Antibody mutations at the surface of the antitoxin HigA

A tryptophan, set in a helix alongside an aspartate and a leucine, is the most distinctive residue of the site examined on HigA, the antitoxin to HigB from Pseudomonadota. The binder was an antibody Fv.

Target sequence: MHMHNPAHPGEILAGWLADLGTSITAFAAHIGLSRVLVSRILHAKAGITADTDLRLSDALGTTPGYWLRIQGQYDLWQASQNDRPVIERLAA

Starting design: VH: QVQLVQSGAEVKKPGSSVKVSCKASGGRFSHKVISWVRQAPGQGLEWMGGILLVFDETNYAQKFQGRVTITADESTSTAYMELSSLRSEDTAVYYCARARSLGPGMLIVVWGQGTTVTVSS VL: QSVLTQPPSVSEAPRQRVTISCSGSSSNIGSYGVNWYQQLPGKAPKLLIYYNNNRLSGVSDRFSGSKSGTSASLAISGLQSEDEADYYCAAGDSILDGVVFGGGTQLTVL

Predicted starting complex, target first:
Amino acid sequence: MHMHNPAHPGEILAGWLADLGTSITAFAAHIGLSRVLVSRILHAKAGITADTDLRLSDALGTTPGYWLRIQGQYDLWQASQNDRPVIERLAA
Amino acid sequence: QVQLVQSGAEVKKPGSSVKVSCKASGGRFSHKVISWVRQAPGQGLEWMGGILLVFDETNYAQKFQGRVTITADESTSTAYMELSSLRSEDTAVYYCARARSLGPGMLIVVWGQGTTVTVSS
Amino acid sequence: QSVLTQPPSVSEAPRQRVTISCSGSSSNIGSYGVNWYQQLPGKAPKLLIYYNNNRLSGVSDRFSGSKSGTSASLAISGLQSEDEADYYCAAGDSILDGVVFGGGTQLTVL
Repeated sequence: MHMHNPAHPGEILAGWLADLGTSITAFAAHIGLSRVLVSRILHAKAGITADTDLRLSDALGTTPGYWLRIQGQYDLWQASQNDRPVIERLAA
Repeated sequence: QVQLVQSGAEVKKPGSSVKVSCKASGGRFSHKVISWVRQAPGQGLEWMGGILLVFDETNYAQKFQGRVTITADESTSTAYMELSSLRSEDTAVYYCARARSLGPGMLIVVWGQGTTVTVSS
Repeated sequence: QSVLTQPPSVSEAPRQRVTISCSGSSSNIGSYGVNWYQQLPGKAPKLLIYYNNNRLSGVSDRFSGSKSGTSASLAISGLQSEDEADYYCAAGDSILDGVVFGGGTQLTVL
């Protein structure tokens, strides 16, 4: 459970694209998303939605949900680093 | 430049085990699949299995199920493949490789230099 | 023996064109497409073509790939002596839940 400081999925995706030599513009066109959105994802300025996960799944051969799981780990850790209210265990 | 560097050649006796290491450099290790493929002398490529570190998931080819163990250490960016109960037909070059996903959509992108394992009495 | 079927060898003269076939099934090439690897003598394999027809950055445009149904082809035009190598097709397979390779094709440039 305790992934410490997990990577934003955009960082991982950027590595995949670099390995294949694919430009942001070409990749965005291929998956039918704007270059701006893809760039924001790659720079950790936007998260990966379910729709984006499915587009990435088709393009890169990942199992549906692969990118969403990385996003969830990232979001959970980021939230855990914020000031959090004290919430008591619910009495039975 | 991303590279995979494997441990050196090994000579083993039948019935023993071998553990080959694969150190990744130049990239983020934990979110990639490390796959293992072997090639017997004069033979083709044979996928053995792989590990997806970020989810702590492994997948083994049926042929090696029960004899192969694939592990990884994120802190050293190193993956390991251990093959037990060695036989002469396990003599091969063992490659580690970086891949995209663990499942059937897997794309192997980068290969290590290979580790020769010789099993002889 | 190999799940994917390739001819064991092909040969052709310099500057000519050769194709290498790869035959699979609906559970592999039909569902996941095909990737192509080059293995020079004594070297590790190298990715050339991914997902049927996409050339990896840095790979010569003399290499091209195609897929039709459950079959695929790698074409190499303008053959050069440095193209002599073993070539492997590979695909995912939903029944085996993993990766399958062809038996390899030895290319000779005469």

Heavy and light chain residues carry the prefixes H: and L: and are numbered sequentially along each chain, while unprefixed residues belong to the target. All structures and rankings were computed, not measured, and reflect how a predictive model judged each interface. Each round mutated the best design so far, the incumbent, and was compared with it. The starting design could not be placed reliably on HigA.

Round 1 combined G to M at position H:105, in CDR-H3, with S to E at position L:57, in CDR-L2, and ranked about the same. With the pose still uncertain, neither residue could be assigned contacts, and the starting design stayed.

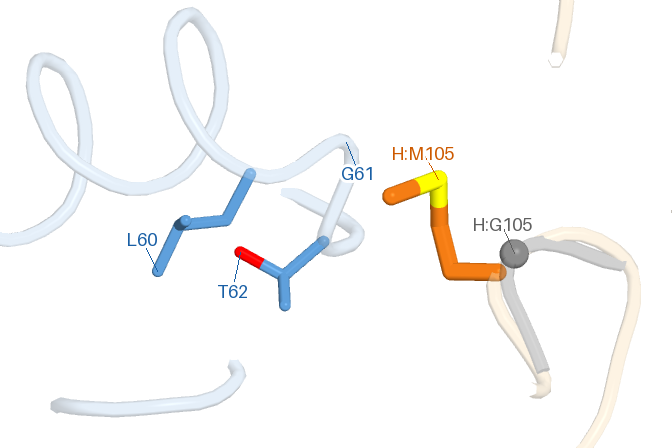
G to M at H:105 near L60, G61 and T62, with the old binder laid onto the new pose, the old side chain gray, the new one orange and target residues blue. In every panel, a dashed line is a polar contact in that particular model; the text follows the consensus of the predictions, so the two can differ.

In round 2, L to D at position L:56 ranked worse and was dropped. It put a charge in place of a hydrophobic CDR-L2 side chain, but no dependable contacts explained the decline.

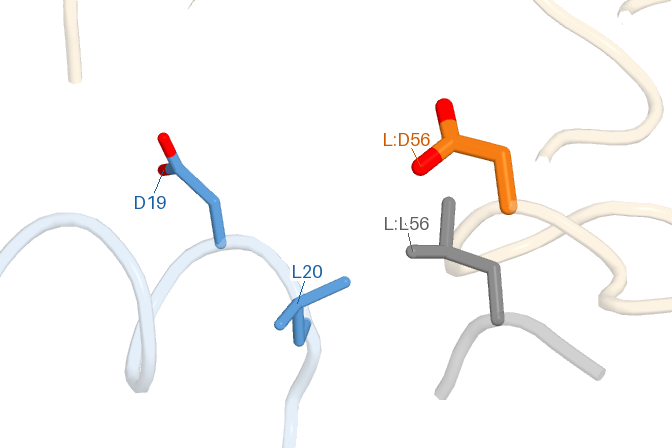
L to D at L:56, with D19 and L20.

Round 3, Y to P at position L:51, left the ranking essentially level. The loss of this CDR-L2 aromatic ring did not settle the pose, and the tyrosine was retained.

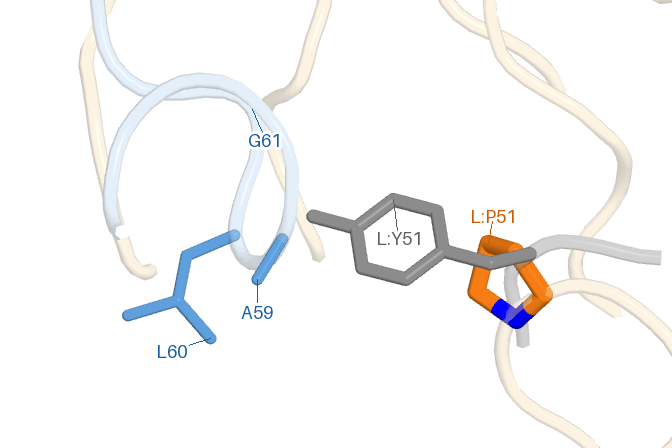
Y to P at L:51, with A59, L60 and G61.

Round 4 brought together L to W at position H:52, S to T at position H:101 and L to F at position L:56, and ranked worse. All three added bulk, but without a credible pose the cause was unclear. None was kept.

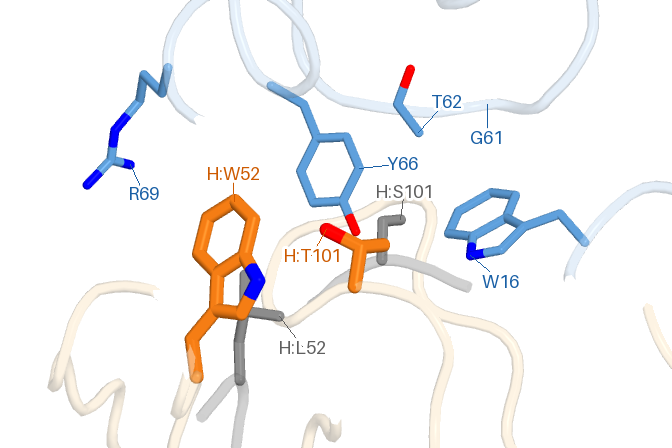
S to T at H:101 and L to W at H:52, with W16, G61, T62, Y66 and R69.

S to G at position L:57, in round 5, made no real difference to the ranking. Removing the side chain left the placement unresolved, and the incumbent stood.

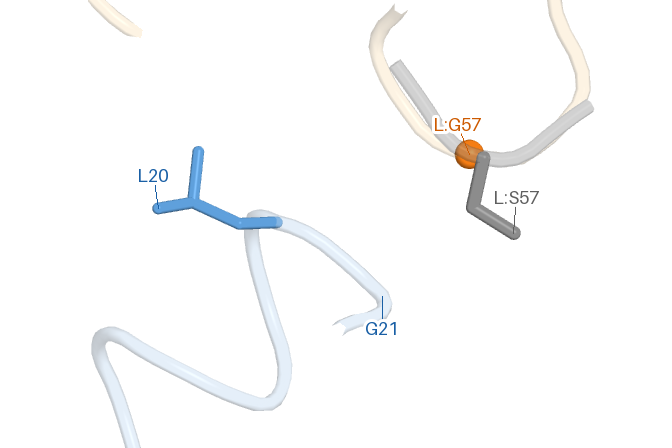
S to G at L:57, with L20 and G21.

Round 6 tested L to F at position H:107 and also ranked about level. The larger hydrophobic group in CDR-H3 produced no defined interface and was not adopted.

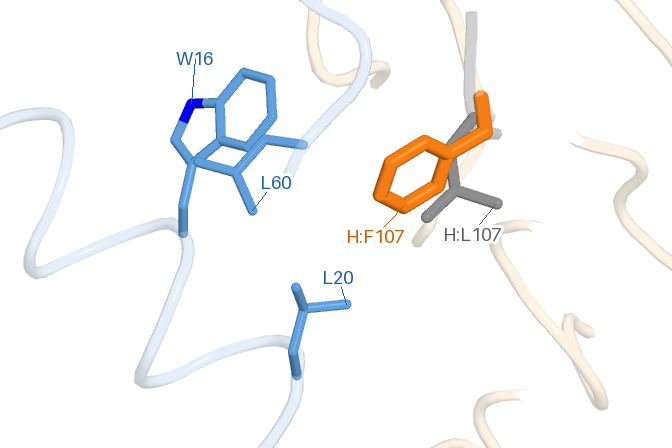
L to F at H:107, with W16, L20 and L60.

Round 7 paired H to Q at position H:31, in CDR-H1, with S to A at position L:57, and the ranking hardly moved. The pose remained doubtful, and both were set aside.

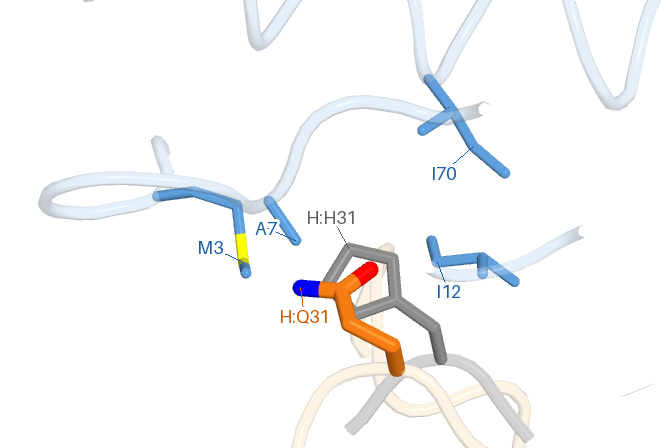
H to Q at H:31, with M3, A7, I12 and I70.

In round 8, R to S at position H:28 and R to H at position H:98 ranked on a par with the incumbent. Replacing these arginines in CDR-H1 and CDR-H3 gave no trustworthy pose, so both remained.

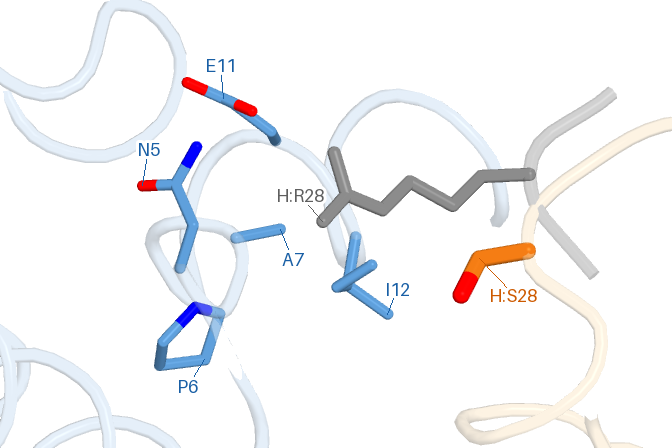
R to S at H:28, with N5, P6, A7, E11 and I12.

Round 9, R to L at position H:100, ranked far better. The Fv now took a defined position, with this CDR-H3 leucine resting against W16 and L20. A compact, uncharged side chain probably suited that hydrophobic patch better than a long, charged arginine. This single mutation produced the new incumbent.

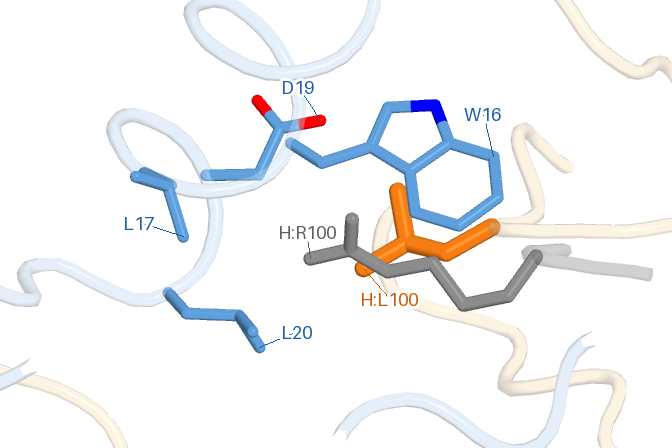
R to L at H:100, with W16, L17, D19 and L20.

Round 10 combined F to Y at position H:55, S to G at position H:101 and Y to F at position L:51, and ranked worse. In CDR-H2, H:Y55 kept the phenylalanine's contacts with R69, I70 and Q73 and added a hydrogen bond to the I70 backbone. However, H:G101 only grazed W16, where the serine had packed. L:F51 lay against A59, L60 and G61 but lacked the tyrosine's hydrogen bond to the L60 backbone. Either loss may have outweighed the new bond, and the set was discarded.

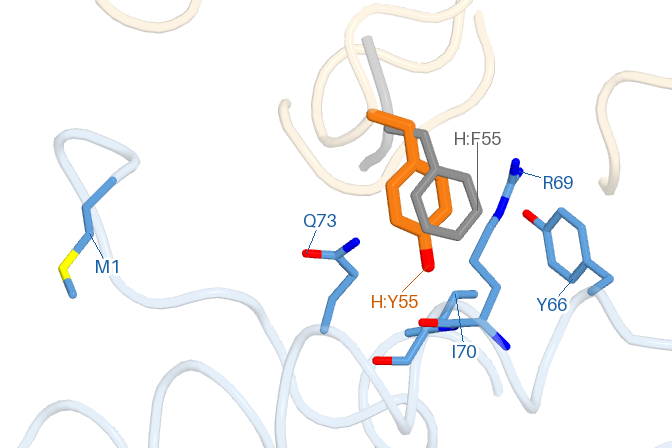
F to Y at H:55, with M1, Y66, R69, I70 and Q73.

In round 11, H to K at position H:31 with V to N at position H:109 ranked worse. The lysine met A7 and I12 as the histidine had. The asparagine in CDR-H3 largely gave up the valine's packing against D19, and H:S101 lost its contact with W16. Looser CDR-H3 packing was a plausible cause, though untested alone. The incumbent was unchanged.

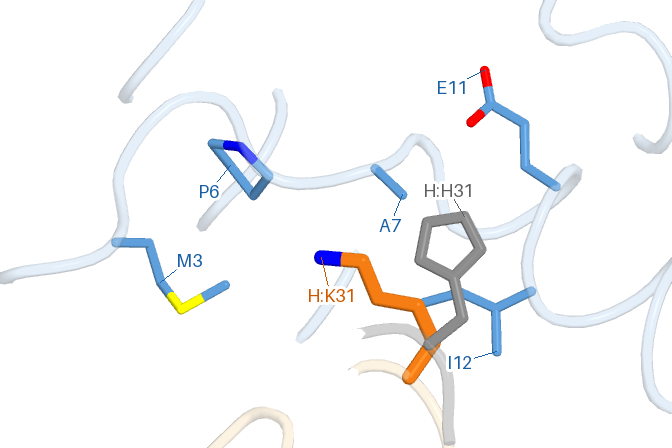
H to K at H:31, with M3, P6, A7, E11 and I12.

Round 12 made H to I at position H:31 and L to H at position H:100, and ranked far better. H:I31 held I12 but lost A7. H:H100 preserved the leucine's contacts with W16 and L20, while also packing against D19 and hydrogen bonding to it. Elsewhere, H:R28 gained contact with A7 and a hydrogen bond to the N5 backbone, and the H:V54 backbone bonded to Q73. A compact ring that can both pack and donate a hydrogen bond appeared well matched to a tryptophan beside an aspartate, although the two mutations were not separated. Both were carried forward.

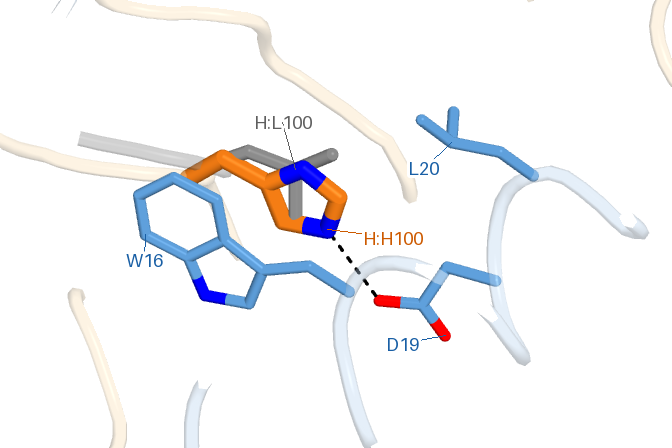
L to H at H:100, with W16, D19 and L20.

Round 13 joined F to S at position H:55, L to Q at position H:107 and V to T at position H:109. It ranked far worse, and the pose became unreliable again. In the incumbent, H:F55 covered Y66, R69 and I70, H:V109 leaned on D19, and H:L107 only brushed L20. Making all three polar probably removed too much nonpolar packing, and the variant was rejected.

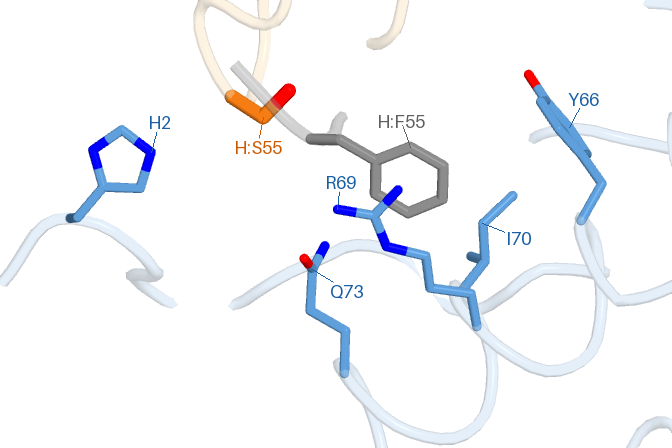
F to S at H:55 near H2, Y66, R69, I70 and Q73, with the variant laid onto the earlier design's pose.

R to M at position H:28 and I to D at position H:31, in round 14, ranked worse. The methionine still touched A7 but lacked the arginine's hydrogen bond to the N5 backbone and its salt bridge with E11. H:D31 stayed against I12, and H:R98 gained packing on D19. The lost polar contacts, or an added negative charge near E11, may have been responsible. Neither mutation was retained.

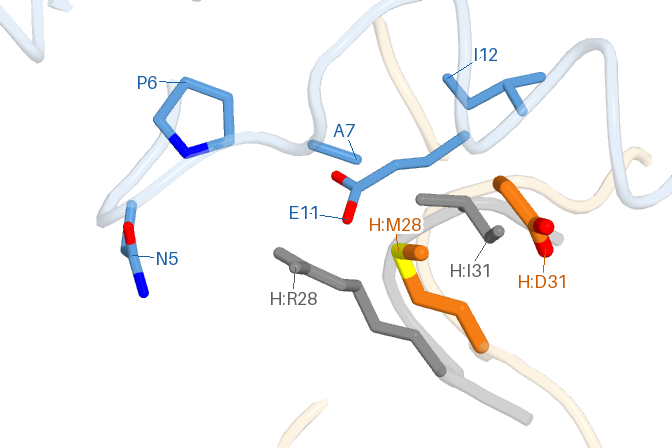
R to M at H:28 and I to D at H:31, with N5, P6, A7, E11 and I12.

Round 15, R to N at position H:28 with D to E at position H:56, ranked far worse. The shorter asparagine lost N5 and A7 and scarcely reached E11. H:E56 hydrogen bonded to the M1 backbone, whereas the aspartate had only skimmed the target's H2. Nearby in CDR-H2, H:V54 lost I70 and its bond to Q73, and H:F55 lost Y66. Both loops seemed to have loosened, and the incumbent held.

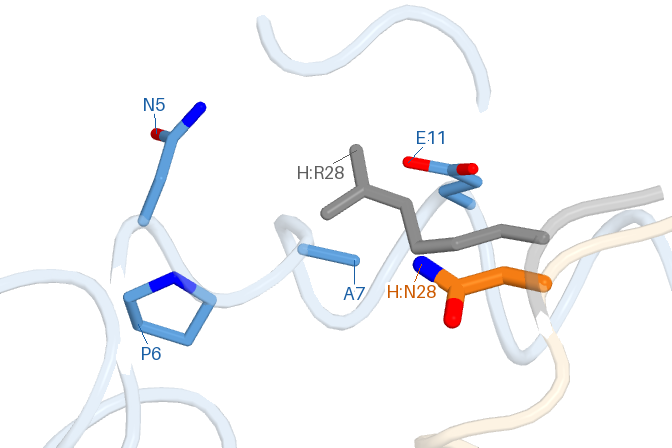
R to N at H:28, with N5, P6, A7 and E11.

Round 16 paired E to I at position H:57 with Y to I at position L:51 and ranked far worse. The glutamate's salt bridge with R69 and the tyrosine's hydrogen bond to the L60 backbone both vanished, leaving the isoleucines in marginal contact with R69 and A59, respectively. Isoleucine can supply neither interaction, which likely explained the fall. The pair was dropped.

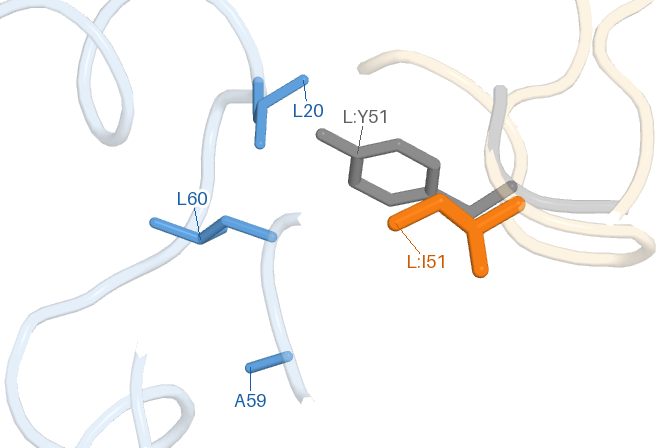
Y to I at L:51, with L20, A59 and L60.

Round 17 combined I to H at position H:31, S to K at position H:101 and L to F at position L:56, and ranked better. The restored histidine spanned A7, E11 and I12, where isoleucine had met only I12. H:K101 kept the serine's contact with Y66 but not W16, and L:F56, like the leucine, stayed at the periphery near D19. H:L102 newly packed on G61, H:G103 formed a backbone-to-backbone hydrogen bond with G61, and L:Y51 reached L20. Against that, H:R28 lost A7 and the E11 salt bridge, and H:H100 lost its packing on D19. A closer fit of CDR-H3 to the G61 loop may have helped, but no single mutation could be credited. This variant became the incumbent.

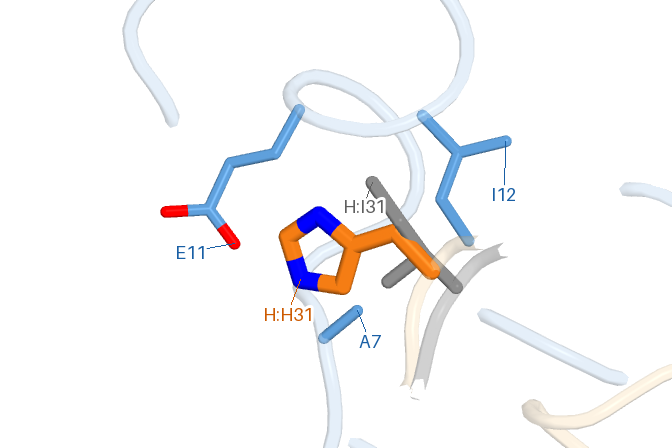
I to H at H:31, with A7, E11 and I12.

In round 18, F to L at position H:55 ranked about the same. Leucine covered Y66, R69 and I70 just as phenylalanine had, suggesting that hydrophobic bulk mattered more here than aromaticity. The phenylalanine stayed.

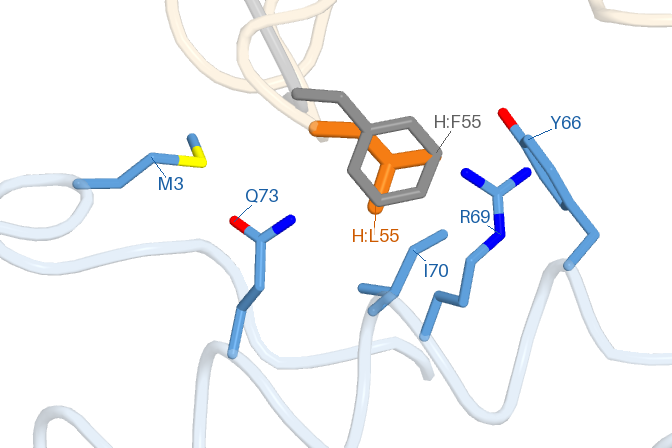
F to L at H:55, with M3, Y66, R69, I70 and Q73.

The round 17 design was the best overall, ranking far better than the start with a confidently predicted interface. Its net mutations were R to H at position H:100, S to K at position H:101 and L to F at position L:56.

Final design: VH: QVQLVQSGAEVKKPGSSVKVSCKASGGRFSHKVISWVRQAPGQGLEWMGGILLVFDETNYAQKFQGRVTITADESTSTAYMELSSLRSEDTAVYYCARAHKLGPGMLIVVWGQGTTVTVSS VL: QSVLTQPPSVSEAPRQRVTISCSGSSSNIGSYGVNWYQQLPGKAPKLLIYYNNNRFSGVSDRFSGSKSGTSASLAISGLQSEDEADYYCAAGDSILDGVVFGGGTQLTVL

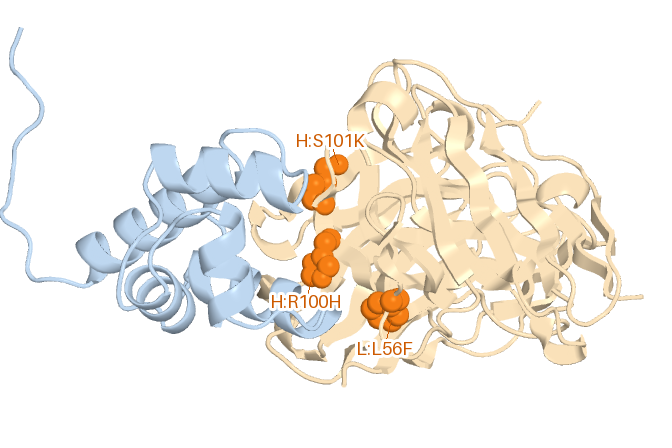
The whole final complex, with the target pale blue, the binder pale orange and side chains that differ from the start as orange spheres.

Overall, the predictions favored a compact side chain at H:100 against W16, with histidine also offering a hydrogen bond to D19. In the final model, H:R98 formed a salt bridge with D19, H:V109 packed against it, and the CDR-H3 tip followed G61. The Y66, R69 and I70 patch suited a sizeable hydrophobic residue at H:55, either phenylalanine or leucine, supported by H:V54 and by a glutamate at H:57 paired with R69. On the light chain, the models favored tyrosine at L:51, bonding to W16 and the L60 backbone and sharing L20 with L:Y50. At the N-terminal edge they favored arginine at H:28, reaching the N5 backbone, with H:H31 over A7, E11 and I12. The clearest feature to avoid was arginine at H:100. Polar replacements at H:55 and H:109 that shed packing, and removal of the polar groups at H:28, H:57 or L:51, also looked unfavorable for predicted binding, although that evidence came from combined mutations.